The starting design was a 73-residue minibinder set against a DUF1499 domain-containing protein from Cyanobacteriota.

Target sequence: MASIFHFEGSVPTDLGVTDGKLKQCPPSPNCVVSQTEDETHYIKPLKYNSDRTSAYNNFLKILSVVPDTVIVEKTDDYIRTESRSKIMGFVDDAEFYFPEDEKVVQWRSASRLGESDLGVNRRRLEQIRLAFSDLTVNN

Starting design: QLLRIAERSKKLKNPEQKDKFMKELKSYLEKNGSKVLEAMAIGNSALFAYYDKDNPDEPVVIEIKDGKIKLLN

Folding the sequences together gives this model.
Amino acid sequence: MASIFHFEGSVPTDLGVTDGKLKQCPPSPNCVVSQTEDETHYIKPLKYNSDRTSAYNNFLKILSVVPDTVIVEKTDDYIRTESRSKIMGFVDDAEFYFPEDEKVVQWRSASRLGESDLGVNRRRLEQIRLAFSDLTVNN
Amino acid sequence: QLLRIAERSKKLKNPEQKDKFMKELKSYLEKNGSKVLEAMAIGNSALFAYYDKDNPDEPVVIEIKDGKIKLLN
């Protein structure tokens, strides 16, 4: 059975890439983004060495095995996922942007509700970074 | 005691204070044998889901708000 609580929140309508940038984080610590000067919300972007299409496809493979996570939106250069907690049903949205002019994945991860997530959004992205490194170091 | 920690929830004003409180509460629960599974601060509430050492098969879900502890499940 899925969560017996309904702390899902509403699907955000203002996510995505605008003028090459993901949305900034609100003041609350349950959000991280790579395109910010705010050290408290900053997370380093993920650098890759392959062409962009290969990096994108490797990212899809990794996201398909991230626990409790589904891909809900994708285009040629952008992916959004929803990650749902098992008990209370909190939903985190993660976004992954692949600009054409630099070999990095810009990313953002934020909880729909609340203010403090005890670092869950940051840890999820850092686990994805480690998985990407493992997948690509032998290729 | 959990009640003493809950009393501090009455004075939380900003996200940094709430985050510190959440970390302290997690630490207290884990020091007393619980395994914290999920946690979120929403508005004036701190929500925790954890396995208690005496009931490891069913998670306990509590809300801490205004110095009070409420069982949600």

The binder's second helix met target S28, P29, E115, S116 and L118, while its strands covered a greasy patch of target F5, F7, I87, M88 and F90. Binder E38 hydrogen-bonded to target S85 and the backbone of K86, I87 and M88. Binder A41 paired its backbone with target E115 and S116, and binder K18 formed a salt bridge with E115. Every structure and outcome here came from computer prediction, not from experiment.

With P15F+A39G+P59I, the modelled interface improved. In the second helix, proline had reached only target S28, whereas phenylalanine also spread over P27, P29 and E115. G39, in the first strand, loosened its hold on target L118, and loop residue I59 kept the contact with target I87. The broader aromatic surface was a plausible source of the gain, though it was not tested alone. This became the running best.

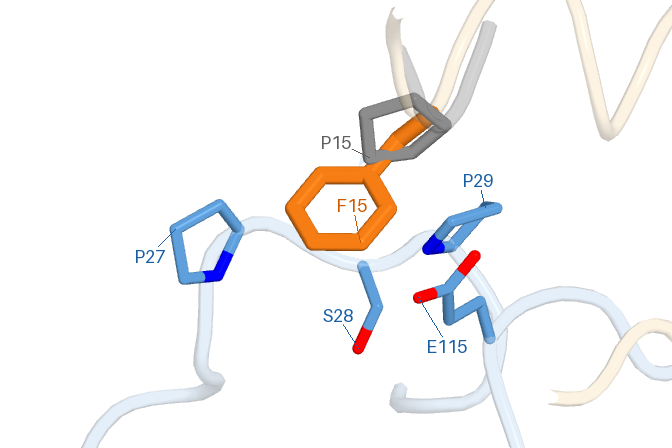
P15F beside target P27, S28, P29 and E115, with the old side chain gray, the new one orange and target residues blue. Throughout, dashed lines are the polar contacts of just the one model drawn; the text follows the consensus of the predictions, so the two can differ.

E7K+D57S+I62L+N73Q scored above the running best and was carried forward. None of these positions touched the target consistently, before or after. Elsewhere, binder I42 picked up target L113, and binder D19 lay less closely against target S116 while keeping its hydrogen bond. The contacts offered no clear explanation.

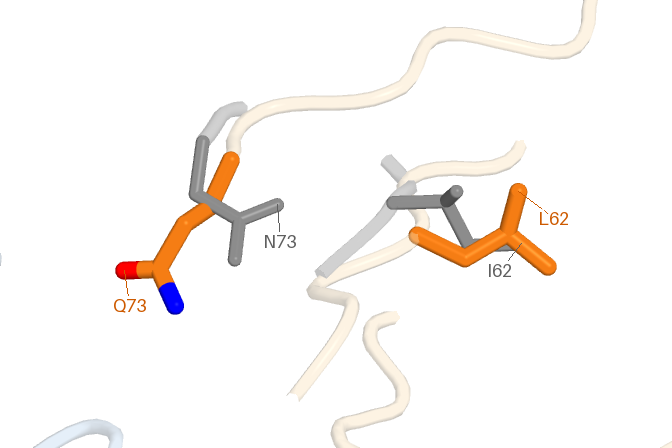
N73Q and I62L, with no target residue near enough to draw.

For K35E+L37I+D54N, predicted affinity decreased, and the replacements were dropped. In the first strand, I37 rested against target I87, which leucine had only grazed, while positions 35 and 54 stayed clear of the target. The contacts did not account for the decline, a reminder that added contact need not help.

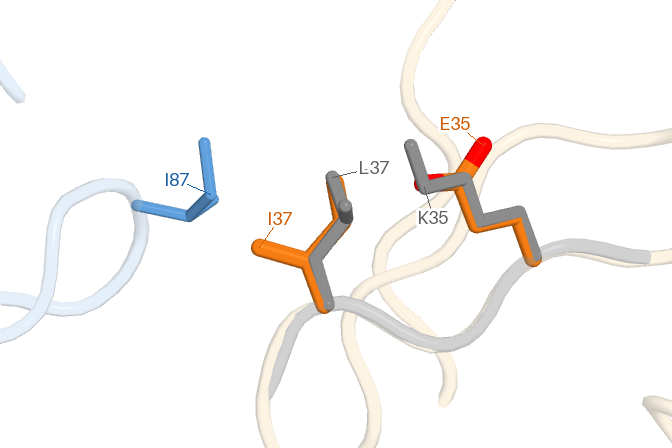
L37I and K35E, with target I87.

F15N+M22I+E38V was strongly disfavored by the calculation, which could not place the binder reliably. Valine could not make the side-chain hydrogen bonds that E38 had offered the target's S85–M88 stretch. The design also gave up the ring at 15 and altered the methionine lying against target L118, so several causes were possible.

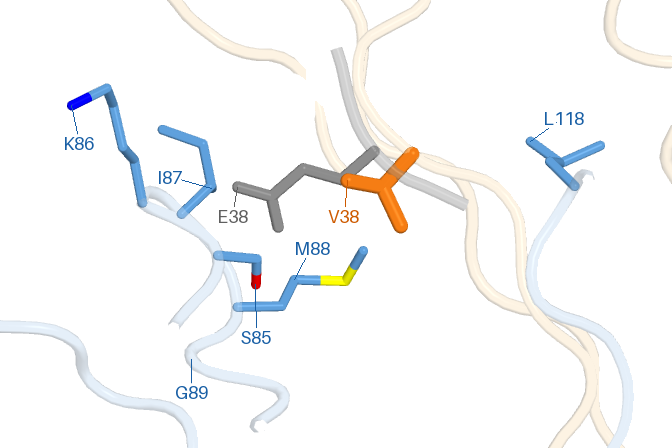
E38V superimposed on the earlier pose, with target S85 through G89 and L118.

The modelled interaction got much weaker with F15L+K18F+G39V. Leucine at 15 kept target S28 and E115 but no longer covered P27 or P29. Phenylalanine at 18 forfeited the salt bridge and found no lasting partner. V39 pressed against target D117 and L118 while binder M40 and F48, respectively, lost those residues, suggesting that bulk at 39 displaced its neighbors.

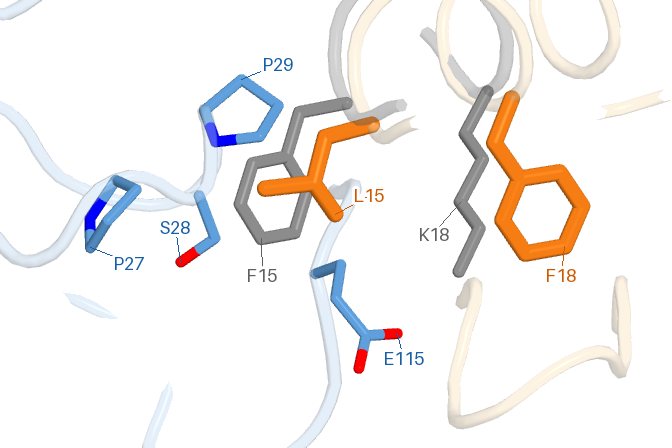
F15L and K18F, with target P27, S28, P29 and E115.

K18F+K23S+L47V+F48M scored far below the running best. The salt bridge to target E115 vanished again, and in the second strand the shorter V47 no longer reached target F7. M48 still met target L118, which position 23 only brushed as either lysine or serine. Lost charge pairing and thinner hydrophobic cover were the likeliest costs.

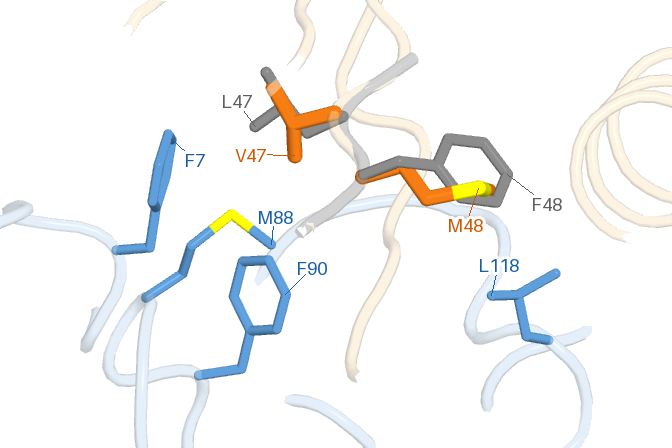
L47V and F48M, with target F7, M88, F90 and L118.

With F15M+A41N+G43Y+L47W, the modelled interface deteriorated sharply. N41 kept the backbone pairing and added hydrogen bonds to target E115 and S116, and Y43 reached from its loop to target F7. However, M15 lost target P29, and W47 traded target F90 for F5. The binder shifted, and its M22 left target L118, perhaps because the larger side chains could not fit the original position.

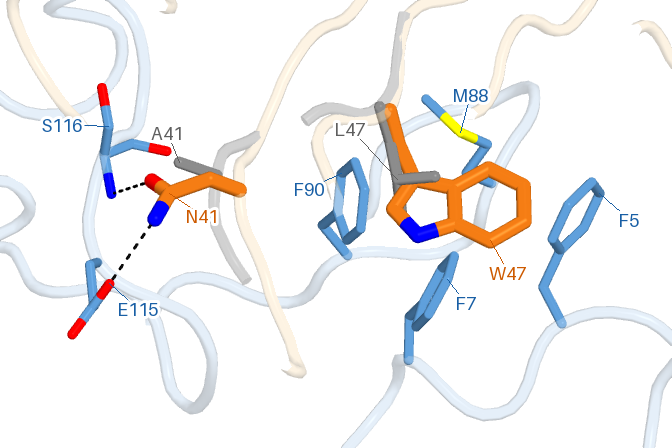
A41N and L47W, with target F5, F7, M88, F90, E115 and S116.

Predicted affinity fell steeply for K18Q+E38D+G39Y+L47F. Q18 hydrogen-bonded to target E115 but lacked the charge for a salt bridge. D38 preserved glutamate's hydrogen bonds, and F47 lost target F90. Y39 reached target D117, L118, V120 and R123, yet binder F48 lost L118, as it had with valine at 39. This again hinted at crowding.

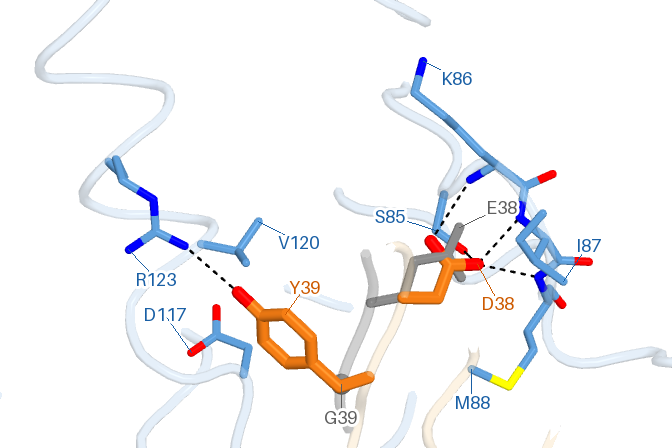
E38D and G39Y, with target S85, K86, I87, M88, D117, V120 and R123.

The calculation heavily disfavored F15I+M22R+A49E and gave no dependable arrangement of the complex. Binder M22 and A49 had lain against target L118 and I87, so the design put charges where leucine and isoleucine could offer no polar partner. That mismatch may have compounded the loss of the ring at 15.

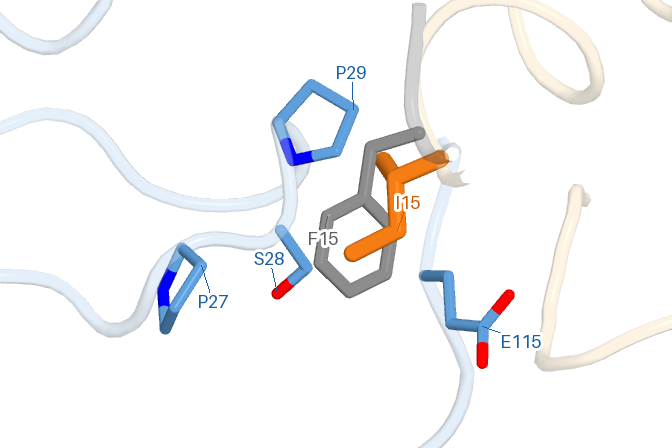
F15I superimposed on the earlier pose, with target P27, S28, P29 and E115.

M22F+E38Q+F48H also scored far below the running best, with the binder's placement left uncertain. Two residues facing target L118 changed together, one becoming bulkier and the other more polar. Glutamine kept the length of E38 but removed a negative charge well suited to backbone NH groups.

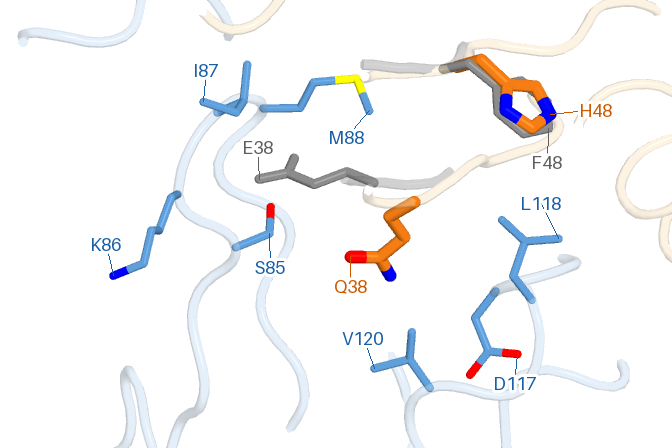
E38Q and F48H superimposed on the earlier pose, with target S85 through M88, D117, L118 and V120.

K26Y+I42T+F48Y made the modelled interaction much weaker. Both tyrosines retained contact with target L118. In the first strand, the smaller, more polar T42 kept target G114 but lost F7 and L113, and binder A41 eased away from target S116. Reduced cover of the hydrophobic patch was the most visible defect.

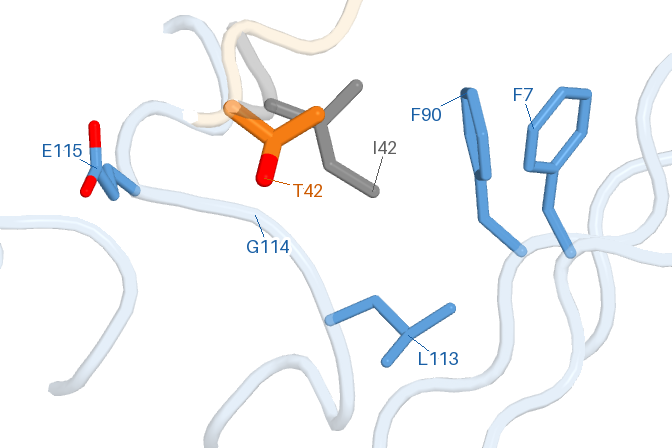
I42T, with target F7, F90, L113, G114 and E115.

For F15P+M40L+L47R, predicted affinity dropped greatly, and no trustworthy complex emerged. Arginine brought a charge to where L47 had nestled among target F7, M88 and F90, probably a poor match. The design also returned 15 to proline and put a branched side chain in place of M40, which had spanned target F90, G114 and D117.

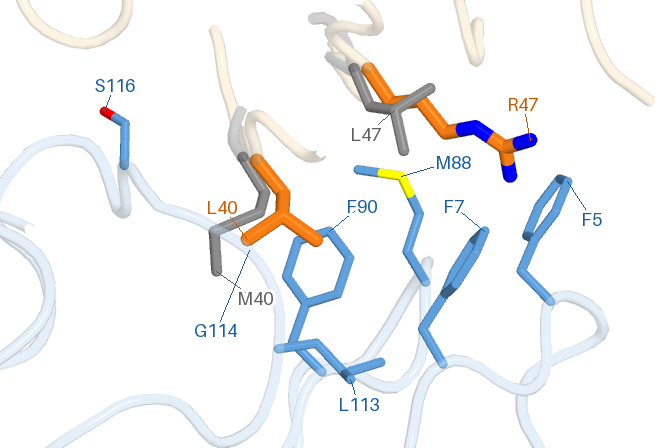
M40L and L47R, with target F5, F7, M88, F90, L113, G114 and S116.

D19H+E38D+A49I+L72N was likewise strongly disfavored and could not be positioned with confidence. It replaced the aspartate bonded to target S116, shortened E38, added bulk beside target I87 and made the fourth strand's contact with target F5 polar. Since D38 had kept its hydrogen bonds in an earlier design, the shortening could not simply be blamed.

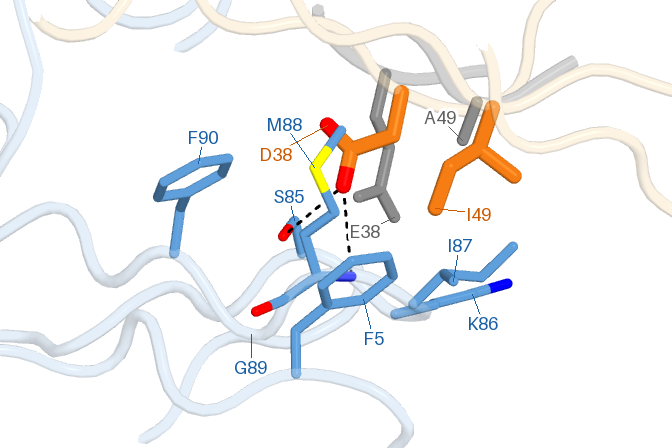
E38D and A49I, with target F5 and S85 through F90.

The modelled interface deteriorated greatly with F15P+D19E+M40I+L72I. Proline again touched only target S28. E19 kept its bond to target S116 but brought its charge near target D117, where repulsion was likely. I40 lost D117, and binder A41 lost its backbone bond to S116, while I72 still met target F5. Even conservative replacements seemed able to unsettle the backbone pairing.

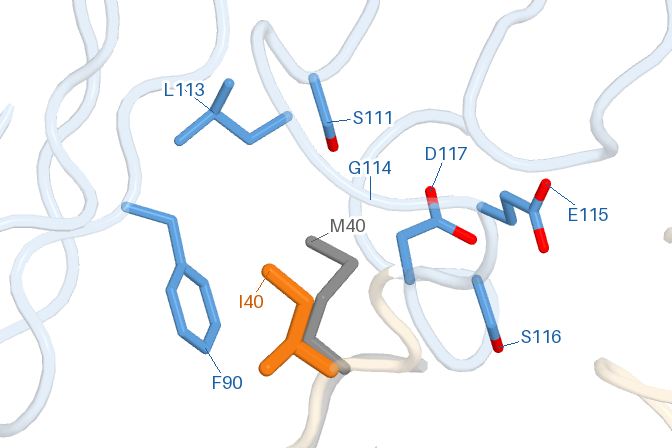
M40I, with target F90, S111 and L113 through D117.

With L25I+S34G+L71I, predicted affinity increased, and the design became the running best. These positions, in the second helix and the first and fourth strands, had no persistent target contact in either form. Binder I42 gained target F90, so a subtle adjustment of the fold was possible, but the cause remained unclear.

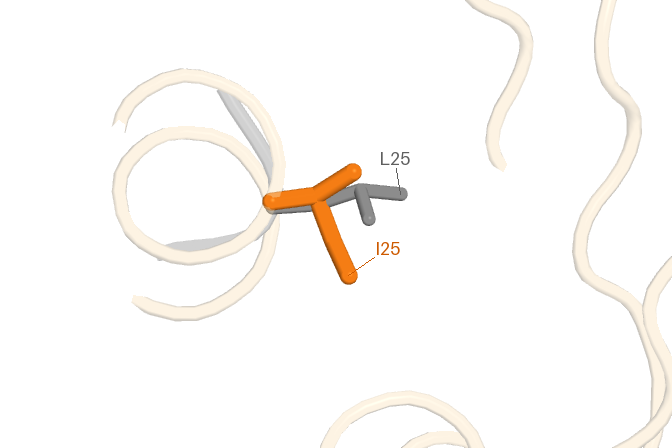
L25I, with no target residue near enough to draw.

K26D+E38Q+V61Q+Q73I scored far below that new running best. Q38 kept the hydrogen bond to target S85 but lost those to the K86–M88 backbone, consistent with that site preferring a carboxylate. In the third strand, Q61 abandoned valine's partners, target F5 and M88, for I87. D26 still met target L118, and I73 lost glutamine's faint contact with target I4 and F5.

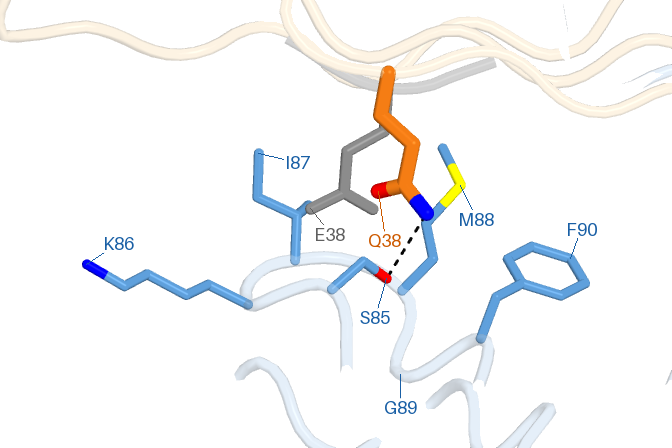
E38Q, with target S85 through F90.

The best design overall combined P15F+A39G+P59I, E7K+D57S+I62L+N73Q and L25I+S34G+L71I. It scored far above the start, and its interface was predicted with confidence.

Final design: QLLRIAKRSKKLKNFEQKDKFMKEIKSYLEKNGGKVLEGMAIGNSALFAYYDKDNPSEIVVLEIKDGKIKILQ

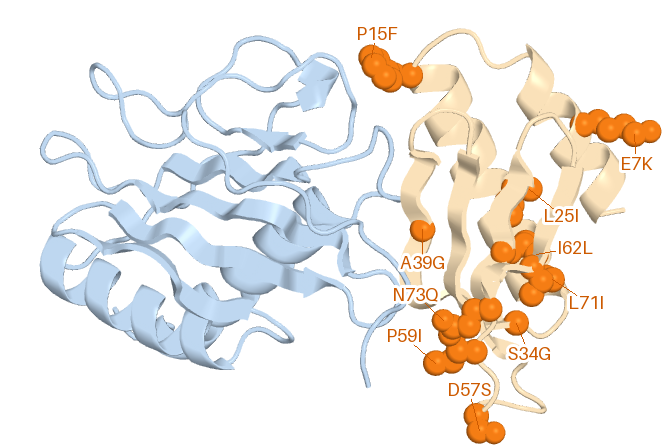
The final complex, with the target pale blue, the binder pale orange and side chains differing from the start as orange spheres.

Because replacements always came in groups, the preferences at single positions remained inferences. The predictions favored a binder with glutamate at 38 for the target's S85–M88 stretch, lysine at 18 for target E115, aspartate at 19 for target S116, and intact backbone pairing at A41. Around these polar anchors they favored phenylalanine at 15 over target P27–P29, and M22, K26 and F48 against target L118. They also favored closely fitted nonpolar side chains at binder M40, I42, L47, A49, I59, V61 and L72, together covering target F5, F7, I87, M88 and F90.

The disfavored designs suggested avoiding bulk at 39, loss of charge at 18 or 38, a longer acid at 19 near target D117, and polar, charged or resized side chains against the hydrophobic patch. Extra hydrogen bonds did not rescue designs that had given up established contacts, whereas some replacements away from the interface were favored.